Side-chain swaps in a minibinder against A8XHQ1

The target is the protein with UniProt accession A8XHQ1, or a domain of it: MVQIWQMEPYPCGDPRLPHHLFPPKKITPDELSKRTGTLYWKLDTLDQVALAKRLTTLKLEHNFKKEDIFTLDAETTANFDDKIEELFEESSVPFEQARMIIEGSAYYDVEDKNGQWVRIFCEYGDLILIPSNTCFRFTTTPKNFVKMRRFYKEEEGN

The starting design is an 87-residue minibinder: SKTYRIEIVIEFDSPLEALEKADTFMGKLLELARKHGITLRIERRTTENGKIEYTWEIEGVSEEVAREIAELIREYFPDAKVTIRKE

In silico complex, binder last:
């Protein structure tokens, strides 16, 4: 079961710590969707044919034309600490995007309509879709390692 | 110490076939990537003739790995245009 929780309002210190409320307030995928529009799936990575068909449907429905493999690893990533700090800055884009975790783990934080932050603990096989114009931020867990597939629409311009 | 880049261009007649075959092949590349630290980017576009064109760009590989990937590509996609360049 994916772990999703309400974040404390003023998280201090290391962003890679859980930063949940006291006591913790867990959130379901349905509540995540209602509050933020963010969608979640657990993909079956043991069945490559089913996985490919699921991803094909996702790409066609959302017109994702670009993707890459993104790796963040404290042992191999140059300037890891600076990069982690940069990626945790609040961000918003005018298009939807999806992320599938294929190794390691990460936190995706999304802001709801009331200015409250929800933290998604993403692990192997987790897929999230963040809607357009949703504020989000990203960090690893204390394990400092994640590899993911990132899916994008065609960028505006040319 | 040598770093190579591979560019692969593949065309398909239908969007469904393209995505299914490309994503199945991606699974095999991801297995290789765990061993070798591969950087991969993929772009899909619809051509003027209504065909689906995939461009795969693979960077940061040794000559041995580049040739292994090229051989795998030719096995799965005999009509693919494969370009290998030293960076």

The site combines a target helix spanning Q48 to L60, a strand from K65 to I69, and nearby residues including I102 and R149. The binder's first helix lies across this surface, while its second strand pairs with the target strand through backbone hydrogen bonds. Every structure and binding effect here comes from calculation, not experiment.

1. Q: What does M26Y do in the binder's first helix? A: Predicted affinity is lower. M26 only grazes target E67 and R149, and with tyrosine the binder cannot be placed reliably. A rigid ring may fit less easily than flexible methionine. The starting design remains the running best.

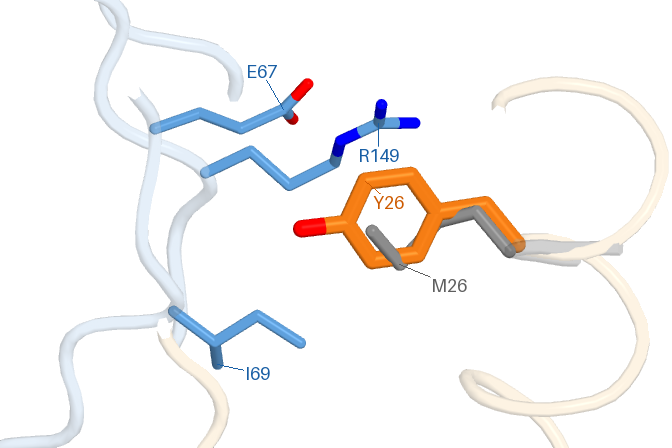
M26Y beside target E67, I69 and R149, with the old side chain gray, the new one orange and target residues blue. Each close-up shows one of several predicted models, with close polar atoms joined by dashes; the description keeps to bonds found in a majority of the models.

2. Q: How does L30V/I42V fare? A: It comes out far ahead in the prediction and becomes the running best. On the helix, V30 keeps leucine's contact with target I69 and adds R149. On the strand, V42 retains the packing and backbone bond with target E67. Binder M26 also settles against E67, and binder A33 gains a backbone hydrogen bond to target K147. Smaller side chains may permit closer seating, though neither swap is tested alone.

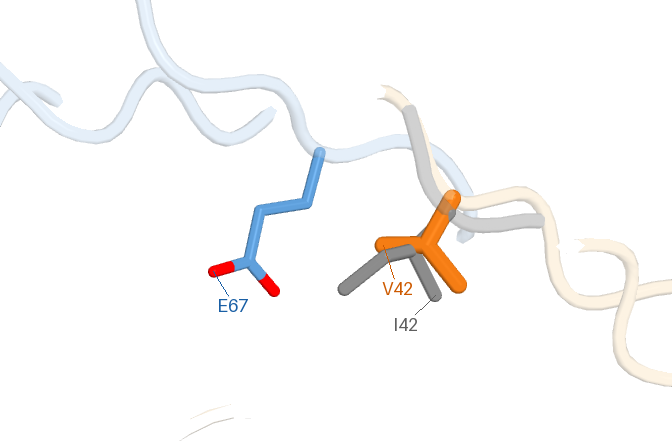
I42V beside target E67.

3. Q: What follows from V30Q? A: The calculation strongly disfavors it. Glutamine touches target I102 and R149 but leaves I69, and binder R44 loses its hydrogen bond to the backbone of target F64. A longer, polar side chain probably suits this partly hydrophobic patch poorly.

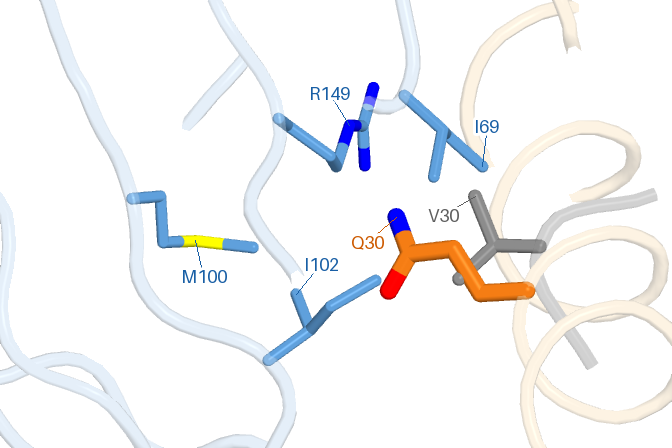
V30Q among target I69, M100, I102 and R149.

4. Q: What about V30W/R44Q? A: The pair is computed to be very unfavorable. It replaces the valine against target I69 and R149, and the arginine bonded to target F64. No dependable binding arrangement emerges, so crowding by tryptophan is only a possible cause.

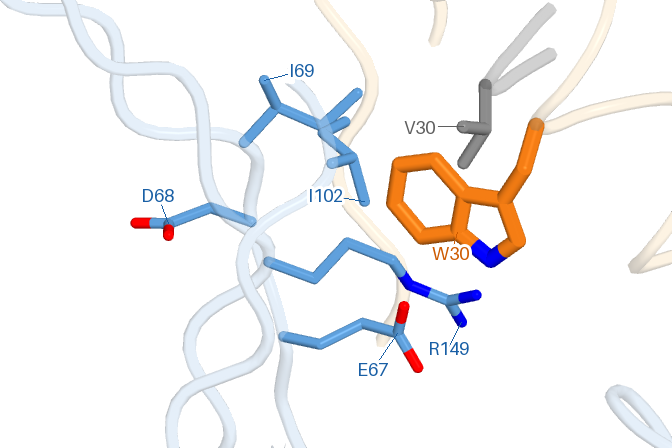
V30W among target E67, D68, I69, I102 and R149.

5. Q: How does V30S compare? A: Predicted affinity is much lower, and the binder's placement is uncertain. Small size alone appears insufficient, since serine lacks the nonpolar branches that valine presents to target I69 and R149.

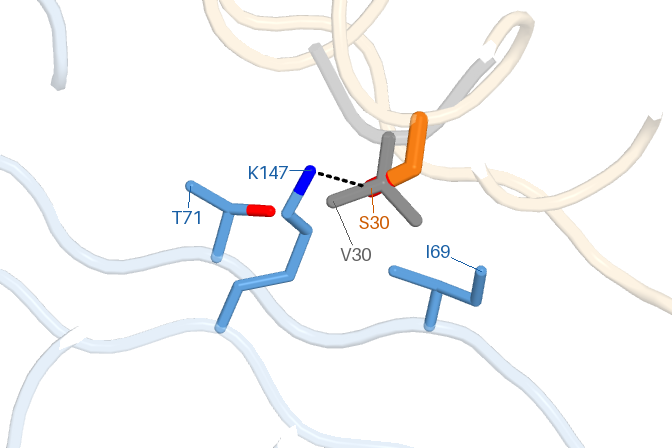
V30S near target I69, T71 and K147, with the old binder overlaid on the new pose.

6. Q: What does L40F/R45Y do on the binder's second strand? A: It comes out behind in the prediction. F40 keeps the backbone bond and packing with target I69, while position 45 has no lasting target contact before or after. Binder E43 gains a salt bridge to target K66, but binder V30 loses touch with I69, perhaps because of the larger ring.

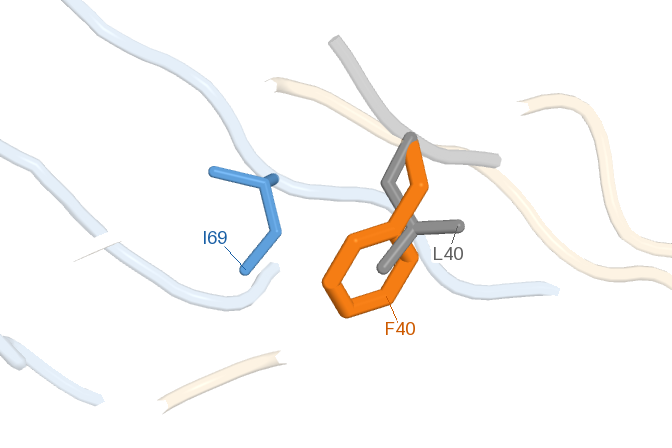
L40F beside target I69.

7. Q: What is the effect of G27I/L40I? A: The calculation favors it, and both swaps join the running best. Where glycine makes no stable contact, I27 reaches Q48, L51 and A52 on the target helix, and binder K28 now hydrogen-bonds to Q48. I40 preserves leucine's interactions with target I69. Filling space between the helices is a plausible explanation, but the swaps are not separated.

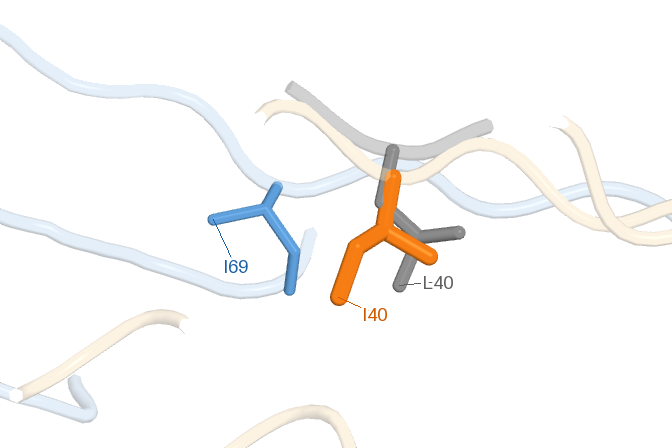
L40I beside target I69.

8. Q: How does D23M/R34Y fare? A: Predicted affinity is far lower, and the binder sits differently. D23's salt bridge to target K59 and hydrogen bonds to T56 disappear, as does R34's bond to the backbone of target I102. Both replacements find packing along the target helix, which apparently cannot make up for those polar anchors.

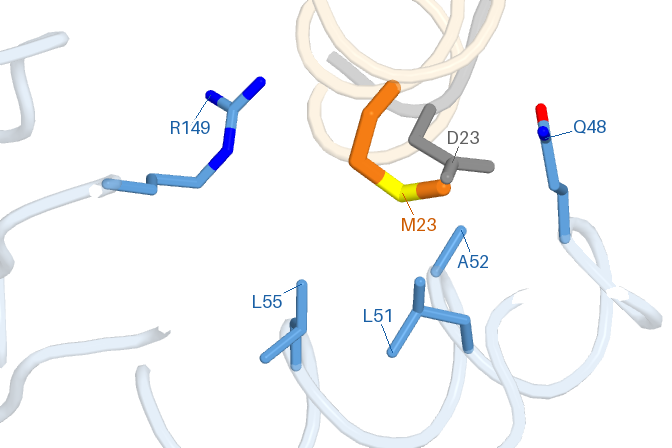
D23M near target Q48, L51, A52, L55 and R149, with the old binder overlaid on the new pose.

9. Q: What about D23H/V30W? A: It falls far behind in the prediction, with no trustworthy placement. Histidine removes the negative charge facing target K59, and tryptophan adds bulk where valine now meets target I102 and R149. Either could be responsible.

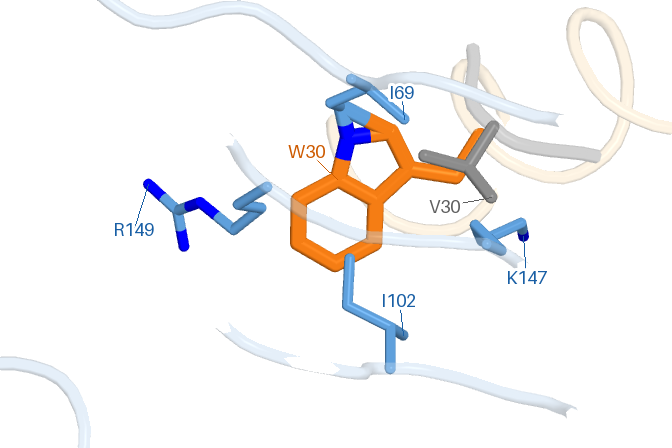
V30W near target I69, I102, K147 and R149, with the old binder overlaid on the new pose.

10. Q: What follows from I27G/I40E? A: It is strongly disfavored by the calculation, and the complex is poorly defined. Glycine gives up the side chain touching target Q48, L51 and A52, while glutamate puts a charge at the position facing hydrophobic target I69. Both plausibly cost nonpolar contact.

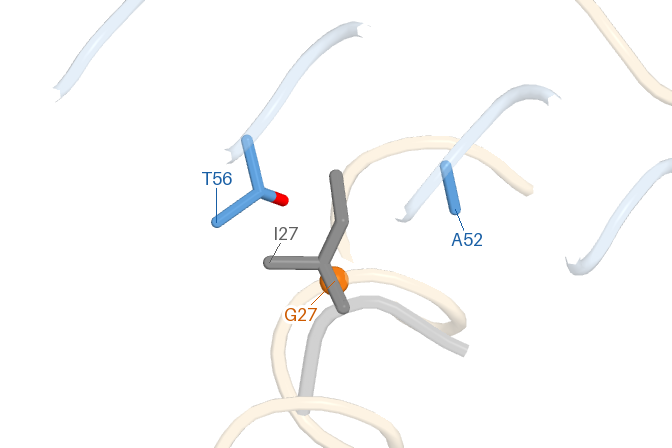
I27G near target A52 and T56, with the old binder overlaid on the new pose.

11. Q: How does D23E/T24L/R44I compare? A: Predicted affinity is much higher, making this the running best. The longer E23 keeps the salt bridge to target K59, adds one to R149 and touches L55, though the hydrogen bonds to T56 go. T24 only brushes target A52, whereas L24 rests against Q48, V49 and A52. I44 loses the bond to target F64 but stays paired with K65. Better charge pairing and hydrophobic coverage may both contribute.

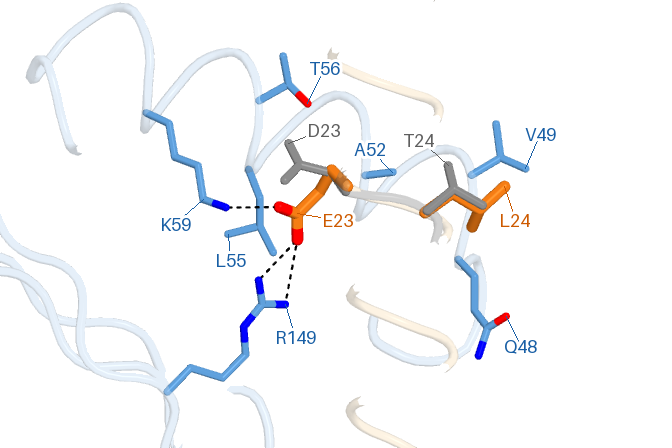
D23E and T24L among target Q48, V49, A52, L55, T56, K59 and R149.

12. Q: What does E23Y/L24T/I44R do? A: It is computed to be highly unfavorable, and the binder shifts. Y23 hydrogen-bonds to target K59 and E67 but forms no salt bridges, T24 loses leucine's contacts, and R44 leaves target K65 for L46. Since T24 and R44 are compatible with the earlier arrangement, tyrosine is a suspect, although it is not tested alone.

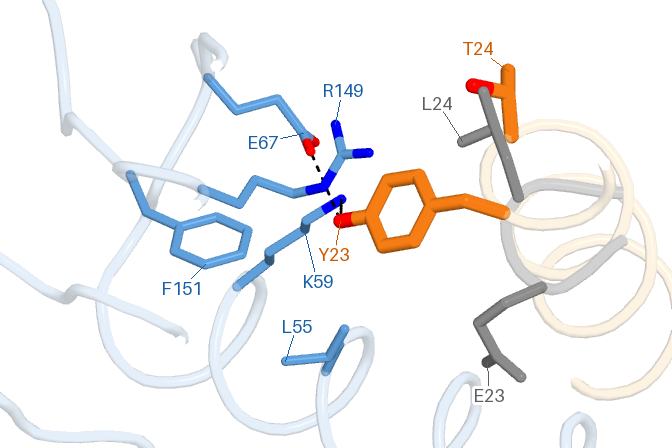
E23Y and L24T near target L55, K59, E67, R149 and F151, with the old binder overlaid on the new pose.

13. Q: What is the effect of L24T/R34H/I44R? A: It comes out far behind in the prediction. The swaps remove the leucine against the target helix and shorten the side chain reaching target I102 and Y124, while restoring arginine opposite target K65. The modelled complex is too uncertain to show which matters most.

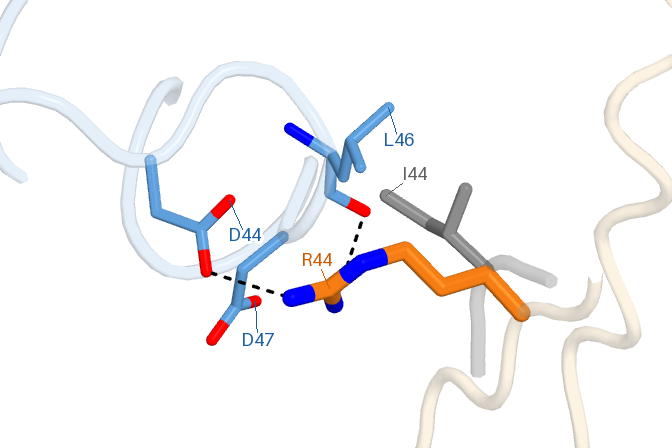
I44R near target D44, L46 and D47, with the old binder overlaid on the new pose.

14. Q: How does L19T/I44Q/Y54Q fare? A: The calculation disfavors it. T19 keeps contact with target L60 and adds T56 and K59, Q44 stays paired with target K65, and Q54, on the third strand, loses a faint contact with K59. Binder E20 parts from target K53 and T56, and binder L24 from target Q48, while other contacts form. These mixed changes offer no clear explanation.

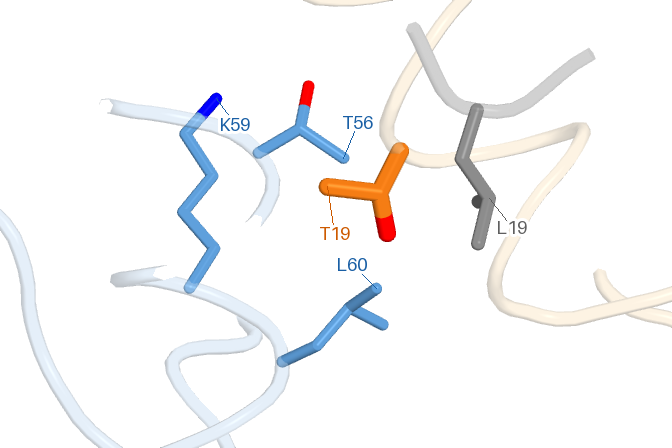
L19T beside target T56, K59 and L60.

15. Q: What follows from E23M/V42Q? A: Predicted affinity is much lower, and the binder moves to another surface. M23 trades the salt bridges for contact with target P24, K25 and K26, while Q42 leaves target E67 for F22. Losing the acid and making the strand more polar may both undermine the original fit.

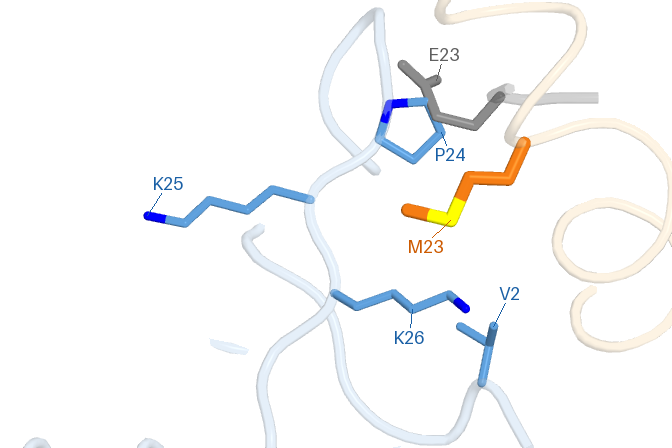
E23M near target V2, P24, K25 and K26, with the old binder overlaid on the new pose.

The best design overall comes from trial 11, carries D23E/T24L/G27I/L30V/L40I/I42V/R44I, and is far ahead of the start in the prediction, with a confidently modelled interface: SKTYRIEIVIEFDSPLEALEKAELFMIKLVELARKHGITIRVEIRTTENGKIEYTWEIEGVSEEVAREIAELIREYFPDAKVTIRKE

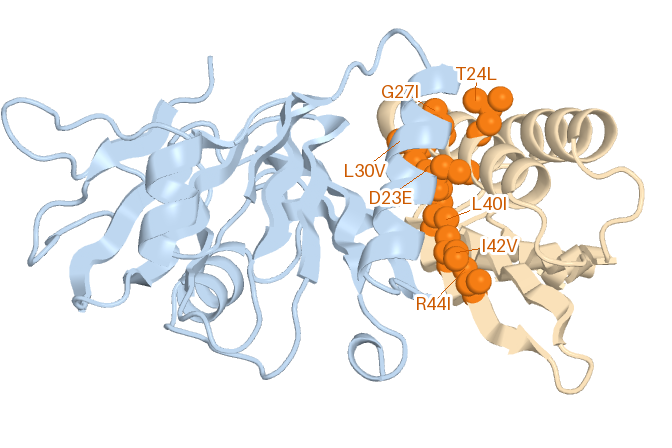
The final complex, with the target pale blue, the binder pale orange and side chains that differ from the start as orange spheres.

On the binder's helix, the predictions favor an acid at 23, with glutamate reaching target K59 and R149, and aliphatic side chains at 24 and 27 against the target helix. They favor compact, nonpolar valine at 30 and retain R34 beside target I102 and Y124. On the binder's strand, they favor a design with β-branched I40, V42 and I44, whose backbones pair with target I69, E67 and K65.

The calculations disfavor tyrosine at binder position 26 and glutamine or serine at 30. They also disfavor combinations that remove the acid at 23, replace R34, put aromatic rings at 30 or 40, or make the pairing strand positions polar, although those individual effects remain inferences from grouped swaps.